Target, a YD repeat-containing protein from Betaproteobacteria: MIACTYPATADNVVFTYDLLGRRTQSKYANNSSVASHTWDALGRMLSTTLGTKTLTYQYDAAGNRTQLTWPETSFYVTTTFDALNRPTAIKELGTTNLATYAYDDLSRRTTVTLGNGTTTSYGYSPQGTLASLGHDLAGTAQDQSYA

Starting minibinder: GHHHDDEDERILDELTDLQIAIYGKYRGKFTDEKINEGWLMMLEMMQKVQENILTEDEGLDLFMEYMMDLANQ

Predicted starting complex, target first:
Amino acid sequence: MIACTYPATADNVVFTYDLLGRRTQSKYANNSSVASHTWDALGRMLSTTLGTKTLTYQYDAAGNRTQLTWPETSFYVTTTFDALNRPTAIKELGTTNLATYAYDDLSRRTTVTLGNGTTTSYGYSPQGTLASLGHDLAGTAQDQSYA
Amino acid sequence: GHHHDDEDERILDELTDLQIAIYGKYRGKFTDEKINEGWLMMLEMMQKVQENILTEDEGLDLFMEYMMDLANQ
């Protein structure tokens, strides 16, 4: 695994807020790109705009985000939830699983299974922190520690 | 010290959910190299949030911008 160097961190990011303290914009200090947001009356994010691209969000009555939409192309994904309000699948256009999720008895996500069968597994320390992250690519298990 | 268990699990889950949606939207734009770069950035954002360098919301915005830019390279 090669560590990647990425652009400047939070010390180079500018954020602005509305009168209710909700974030309306973020951008890199040396980048003209701006993430901007709108919010509903319940304080839930309704949209994110990155340059000319906009994403919109939909929620159920419990506050779970059930849909993420790219309005310009009519592409969207939906998220299904179990009785504990945990995401169980992300579905392309409401039907095809892009991913499914498994959880342990403490409601911690332990497995992500992609539509192509690739899996990502999460291991937790006795203290409850993330201790490992493993990828099983097309039936080959790979283990990468995160700590 | 600040205990990160709930926040760590939530940010990892939210970053993952966003990444999967972006992979679906930009099907065919992510080579194996870009997929690996995306995972490394997810781990770095999670670490920055754990270290209180970024809030959860800040990490999500930066990750979204990174992934959307990566898809268009």

The site is a broad, largely β-strand surface of the target. Binder helix 1 runs past the target's W70, Y101 and R109, helix 2 meets L133 and Y146, and helix 3 lies over F15, Y28 and L50. All structures and binding changes here are computed predictions, not observations. Edits are always to the binder, and each mutant is built on the incumbent, the best design so far.

The first mutant is R27->A + L43->H + M68->L. R27 forms a salt bridge with the target's E92, L43 packs against its L133 and Y146, and M68 lies among its L50, K53, L55 and W70. The set is predicted to be unfavorable for binding. A27 and H43 hold no steady contact, L68 only grazes the target's L50, and the pose shifts. Lost charge pairing and lost packing could both contribute.

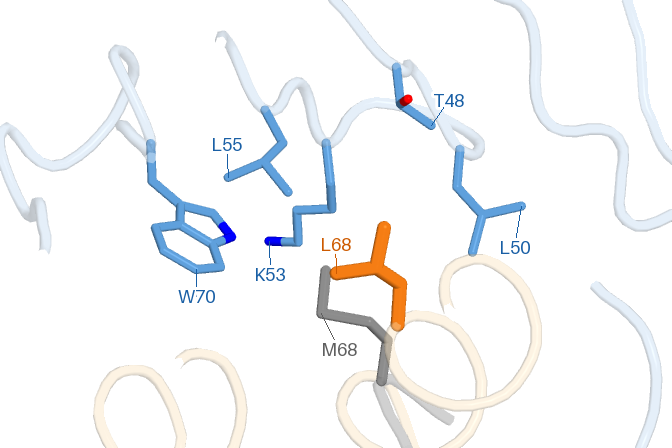
M68->L with the target's L50, K53, L55 and W70; in close-ups, old side chains are gray, new ones orange and target residues blue. Throughout, dashed lines are the polar contacts of just the one model drawn; the discussion ignores those that don't recur across predictions.

In W39->E + E65->I, the tryptophan rests on the target's T120, L133 and H135, and the glutamate brushes its Y28, S33 and L50. Predicted affinity worsens sharply. No reliable pose emerges, so contacts cannot explain the result or assign it to either edit.

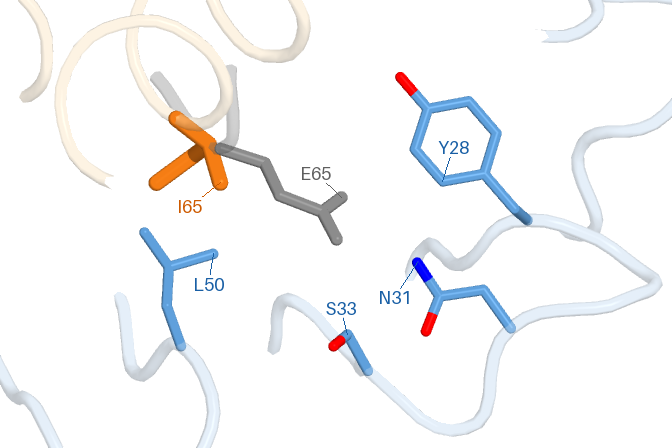
E65->I laid onto the incumbent's pose, near the target's Y28, S33 and L50.

Y26->W + W39->N + M68->N changes a loop tyrosine that skims the target's K53 and W70, along with the packing residues W39 and M68. The binder is predicted to underperform the incumbent badly, and its placement is uncertain. A short, polar asparagine may be a poor partner for the target leucines around M68.

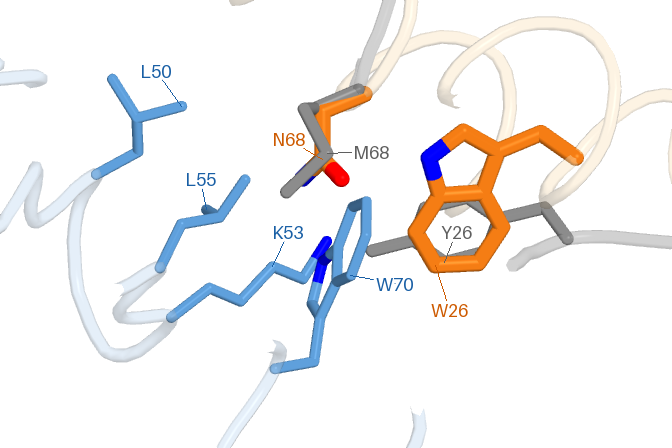
M68->N and Y26->W laid onto the incumbent's pose, with the target's L50, K53, L55 and W70.

K25->V + Q47->M replaces a lysine lying along the target's W70, T73 and F75, and a glutamine with a backbone hydrogen bond to its Y146. Our model suggests that the pair greatly hinders recognition. It yields no trustworthy pose. Valine may be too short to cover the aromatic rings as lysine does, though Q47->M could also be responsible.

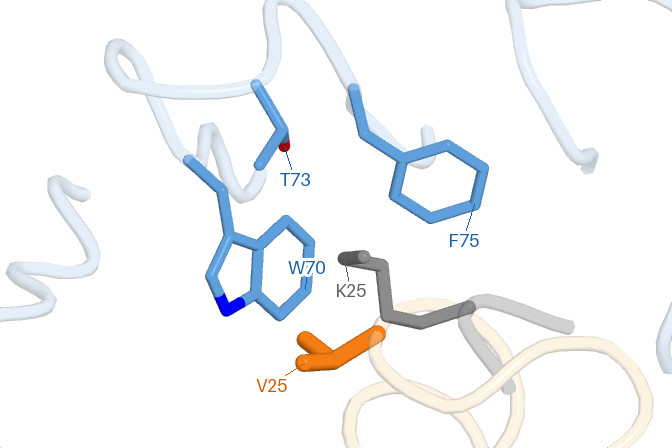
K25->V with the target's W70, T73 and F75.

In I22->M + R27->H + L40->I, I22 touches the target's W70, R27 pairs with its E92, and L40 has no stable partner. The combination is computed to be unfavorable for binding. The binder takes a different pose, with M22 on the target's F75 and L98 and neither H27 nor I40 engaged. Histidine is shorter than arginine and mostly uncharged, which may cost the salt bridge.

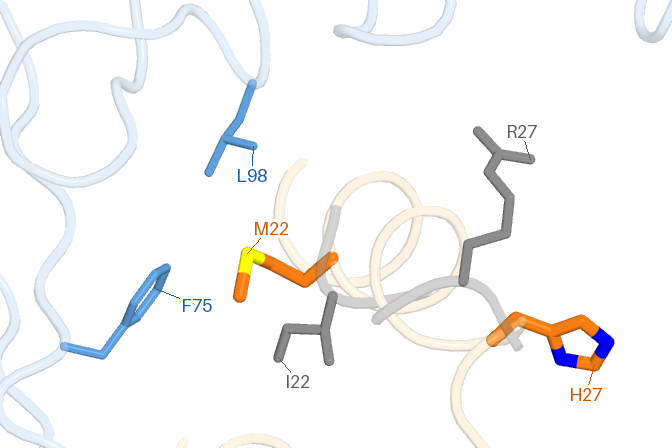
I22->M and R27->H with the target's F75 and L98, the old binder laid onto the new pose.

D13->P + E44->K alters an aspartate held to the target's R109 by a salt bridge and a backbone hydrogen bond, and a glutamate at the fringe of its Y6. Modelled affinity worsens. The pose changes, and neither new residue keeps a contact. Proline removes the charge and may also distort helix 1.

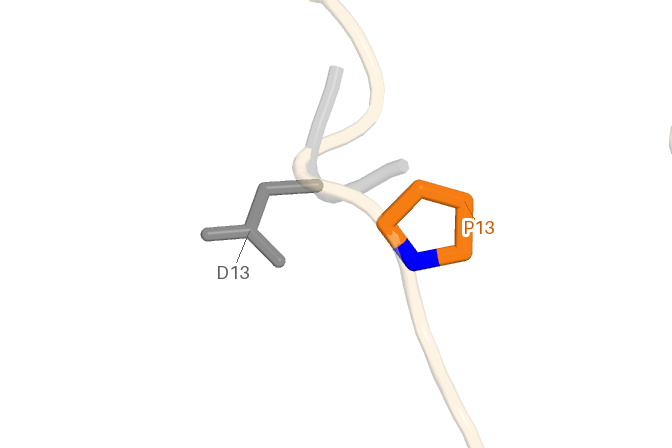
D13->P, the old binder laid onto the new pose, with no target residue close enough to draw.

E9->I + K25->Y + W39->F involves E9, which leans on the target's R108 and Y124, K25 on its W70 patch, and W39 beside its L133. The binder is expected to perform like the incumbent, which stays. Y25 and F39 keep their predecessors' partners, I9 keeps only the target's Y124, and binder E14 gains a salt bridge to the target's R65. Aromatic rings appear able to supply similar packing at 25 and 39.

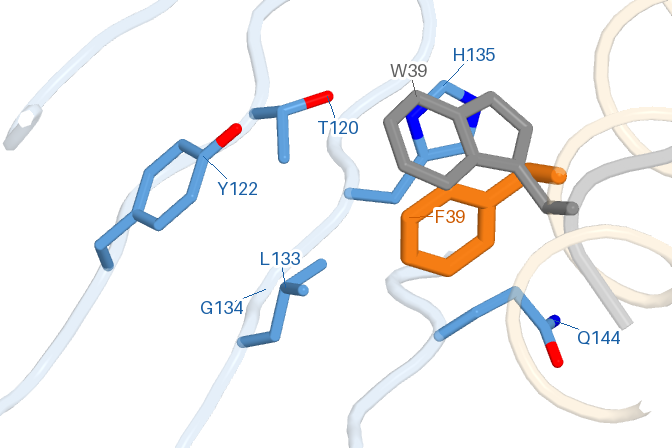
W39->F with the target's T120, L133 and H135.

In D5->H + R27->L, D5 is in marginal contact with the target's T129, and R27 is the partner of its E92. Our model suggests that recognition suffers severely, and it cannot place the binder with confidence. Leucine cannot pair with a carboxylate, and every replacement of R27 so far accompanies a loss, though never as a lone edit.

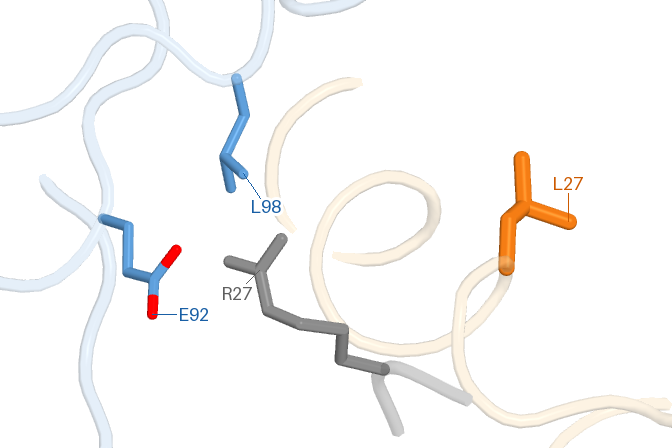
R27->L laid onto the incumbent's pose, with the target's E92 and L98.

Next is D17->E + Y26->S + L43->M. D17 touches the target's I90, hydrogen-bonds to Y101 and pairs with R109; binder Y26 lies loosely by the target's W70, and L43 on its L133 and Y146. The set is predicted to be strongly unfavorable for binding. E17 turns to the target's R65 and T79, abandoning Y101 and R109, and binder I20 also leaves Y101. S26 makes no steady contact, while M43 keeps its packing. One extra methylene at 17 may be enough to upset the polar network.

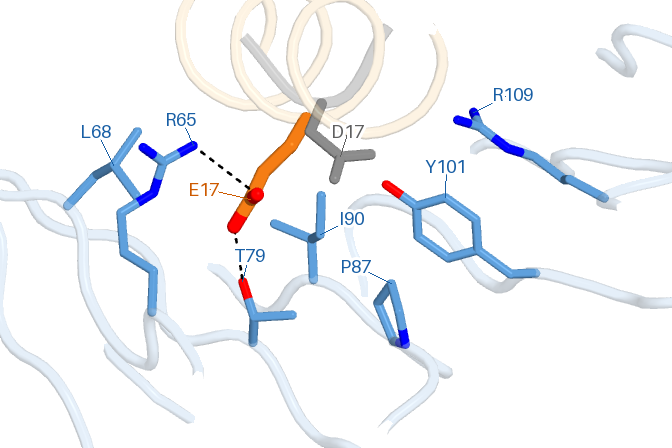
D17->E with the target's R65, T79, I90, Y101 and R109.

In A21->G + L40->F + L62->P, A21 sits on the target's W70 and V77, L40 has no regular contact, and L62 rests on the target's V13 and Y28. Computed affinity falls steeply, and no dependable pose is found. Glycine and proline both tend to destabilize helices, so the binder's fold may suffer.

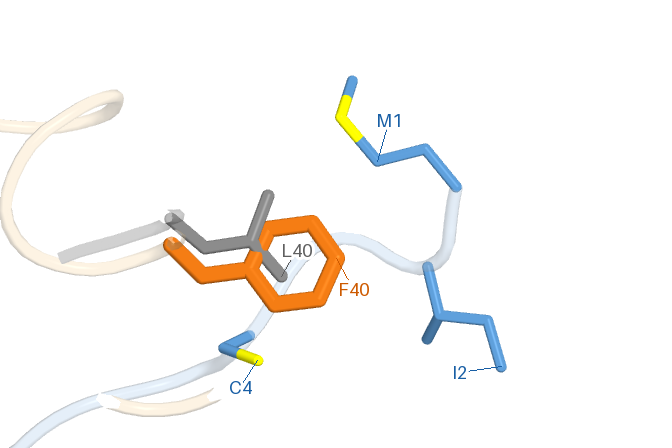
L40->F laid onto the incumbent's pose, with the target's M1, I2 and C4.

A21->F + E58->D changes the same alanine and a glutamate that packs against the target's F15. The binder is predicted to fall far short of the incumbent. F21 adds contacts with the target's L55 and L68, and D58 a salt bridge with its R23. But the pose shifts, and binder I22, Q50 and L62 lose contacts with the target's W70, Y146 and Y28, respectively. A rigid ring at 21 may wedge the surfaces apart.

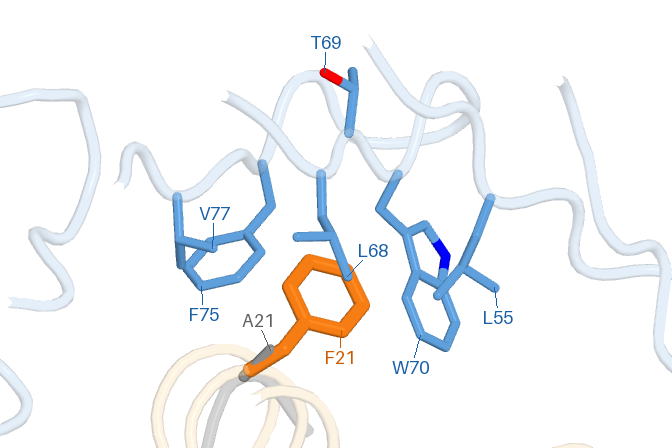
A21->F with the target's L55, L68, W70 and V77.

L40->I + M68->K combines an edit at a residue without steady contacts and one at the methionine on the target's L50 and L55. Our model suggests that this seriously hinders recognition, leaving the pose unresolved. M68->K is the likelier cause, since it would bring a positive charge to those leucines and the target's K53.

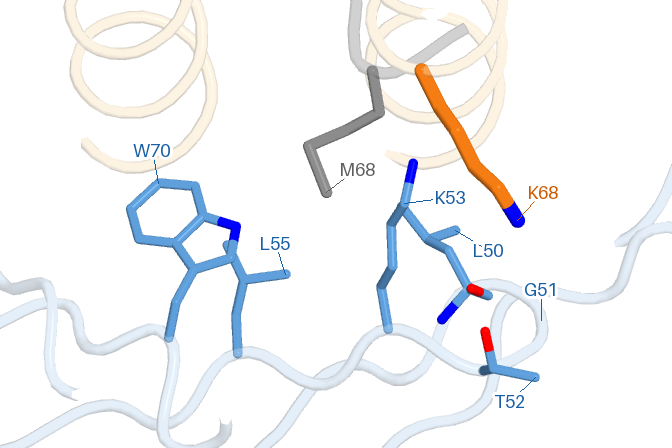
M68->K laid onto the incumbent's pose, with the target's L50, K53, L55 and W70.

In H3->Y + Y26->I + M68->D, H3 has no lasting contact, while Y26 and M68 both border the target's K53 and W70. The set is computed to be highly unfavorable for binding, with no credible pose. Aspartate might seem a partner for that lysine, but the largely hydrophobic patch probably tolerates charge poorly. Losing the Y26 ring may matter too.

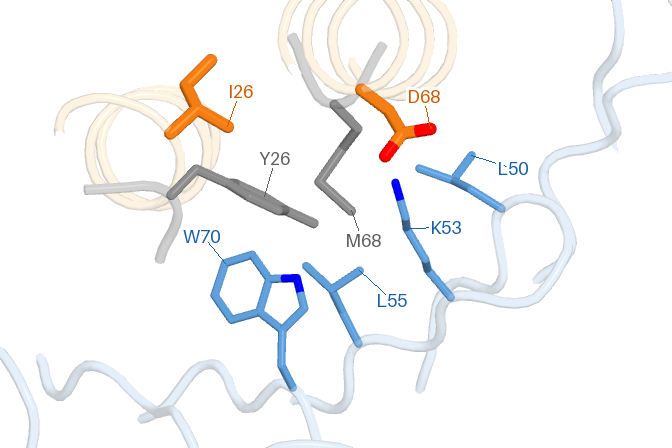
M68->D and Y26->I laid onto the incumbent's pose, with the target's L50, K53, L55 and W70.

T16->E + A21->M + W39->E changes a threonine just within reach of the target's Y101, R109, V112 and Y122, the alanine on its W70 and V77, and the tryptophan by its L133. Predicted affinity improves, and this mutant becomes the incumbent. In a shifted pose, E16 pairs with the target's R109 and hydrogen-bonds to Y122, M21 reaches its L68, V77 and I90, and E39 hydrogen-bonds to its Y146. Binder Y26 gains a hydrogen bond to the target's W70, though some packing is lost elsewhere. A further acid at R109 plausibly helps, and methionine may bend where phenylalanine cannot, but no edit is isolated.

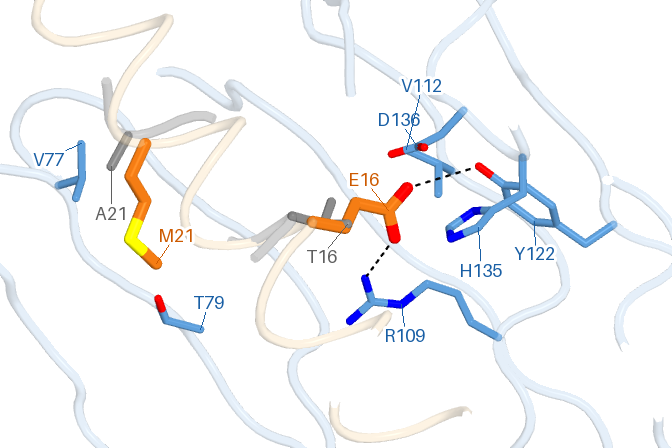
T16->E and A21->M with the target's V77, R109, Y122 and H135.

In M21->T + E65->I, M21 lies on the target's L68, V77 and I90, while E65 now hydrogen-bonds to its S26 and H37 and touches A35. The binder is predicted to outperform the incumbent and replaces it. The pose shifts again, with T21 on the target's W70 and V77, and I65 on its S26, Y28, A35 and L50. Isoleucine probably suits this partly hydrophobic patch, and binder D61 supplies hydrogen bonds to S26 and H37. Context evidently matters: W39->E + E65->I fares badly on the starting design, yet both are present here, alongside E16 and T21.

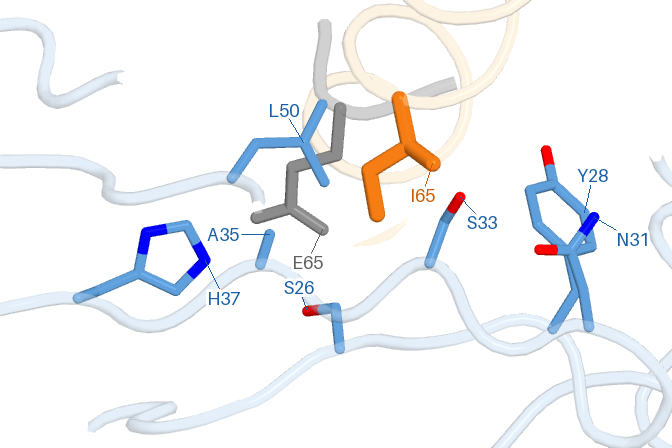
E65->I with the target's S26, Y28, A35, H37 and L50.

In E9->I + M46->F + Q47->E, E9 packs against the target's R108 and Y124, M46 against its L133, and Q47 no longer has a steady partner. Our model suggests that recognition is essentially unaffected, so the incumbent stays. I9 only grazes the target's Y124, and F46 and E47 are unengaged. The lost contacts seem to carry little weight.

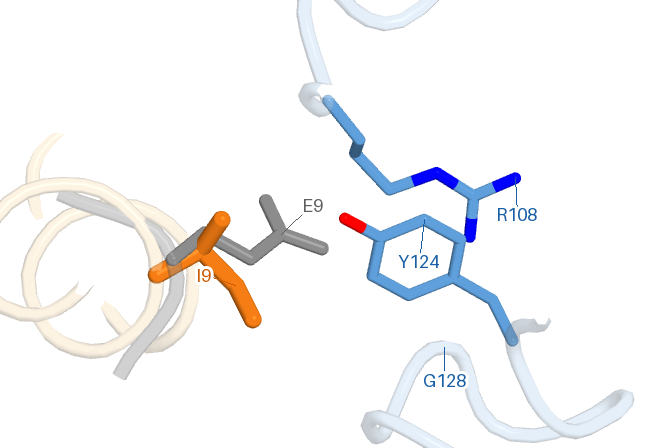
E9->I with the target's R108, Y124 and G128.

F30->K + D69->H replaces a loop phenylalanine on the target's A141 and an aspartate hydrogen-bonded to its S33. The pair is predicted to be very unfavorable for binding, and no convincing pose remains. Either contact may matter, or F30 may support the binder's own loop.

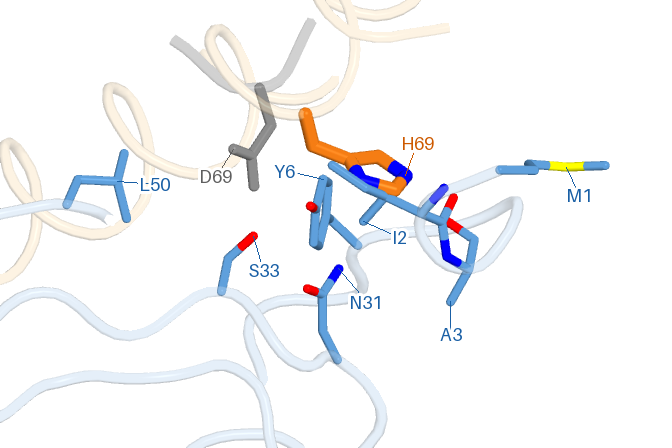
D69->H laid onto the incumbent's pose, with the target's Y6, N31 and S33.

D5->E + D57->E lengthens two acids, the first at the edge of the target's Q127 and the second with a backbone hydrogen bond to its R23. Modelled affinity is maintained, and the incumbent is kept. E5 has no steady contact, E57 retains the bond, and binder I35 gains packing on the target's A141. A backbone bond would be expected to survive a change in side-chain length.

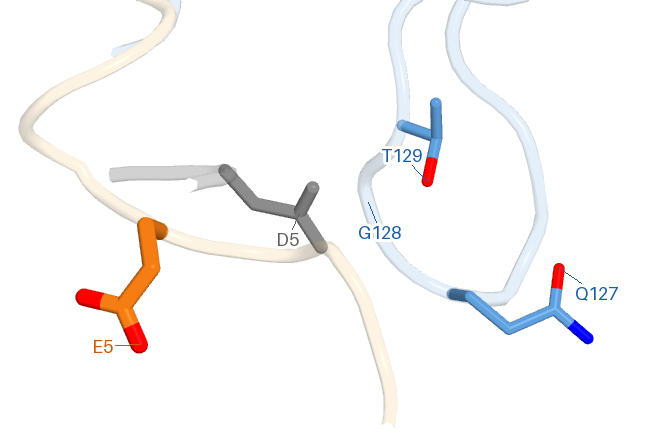
D5->E with the target's Q127, G128 and T129.

The best design overall carries T16->E + A21->T + W39->E + E65->I and has a confidently predicted interface: GHHHDDEDERILDELEDLQITIYGKYRGKFTDEKINEGELMMLEMMQKVQENILTEDEGLDLFMIYMMDLANQ

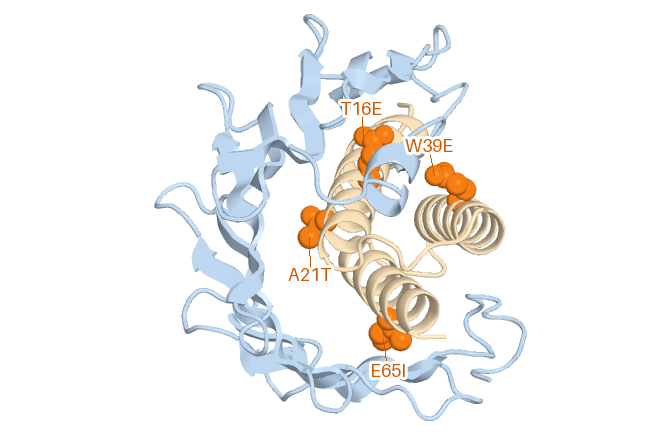
The final complex, target pale blue and binder pale orange, with side chains that differ from the start as orange spheres.

For this target, the predictions favor acids at binder positions 13, 16 and 17 around the target's R109, with aspartate at 17 to reach Y101 as well. Beside them, binder I20 covers the target's L98, A99, Y101 and L114. The target's W70 region appears to suit threonine or flexible methionine at 21, lysine or tyrosine at 25, and tyrosine at 26, followed by arginine at 27 for the target's E92. On helix 3, the favored arrangement is D61 for the target's R23, S26 and H37, with hydrophobic L62, I65 and M68 along the target's Y28, L50 and L55. F30 and D69 are worth keeping, whereas 9, 46 and 57 appear tolerant and 39 depends on context.

The predictions argue against proline or glycine in the contact helices, phenylalanine at 21, valine at 25, loss of R27, and polar or charged residues at 68. Every mutant combines edits, so these preferences are inferences, best supported where a pattern recurs, as at 27 and 68.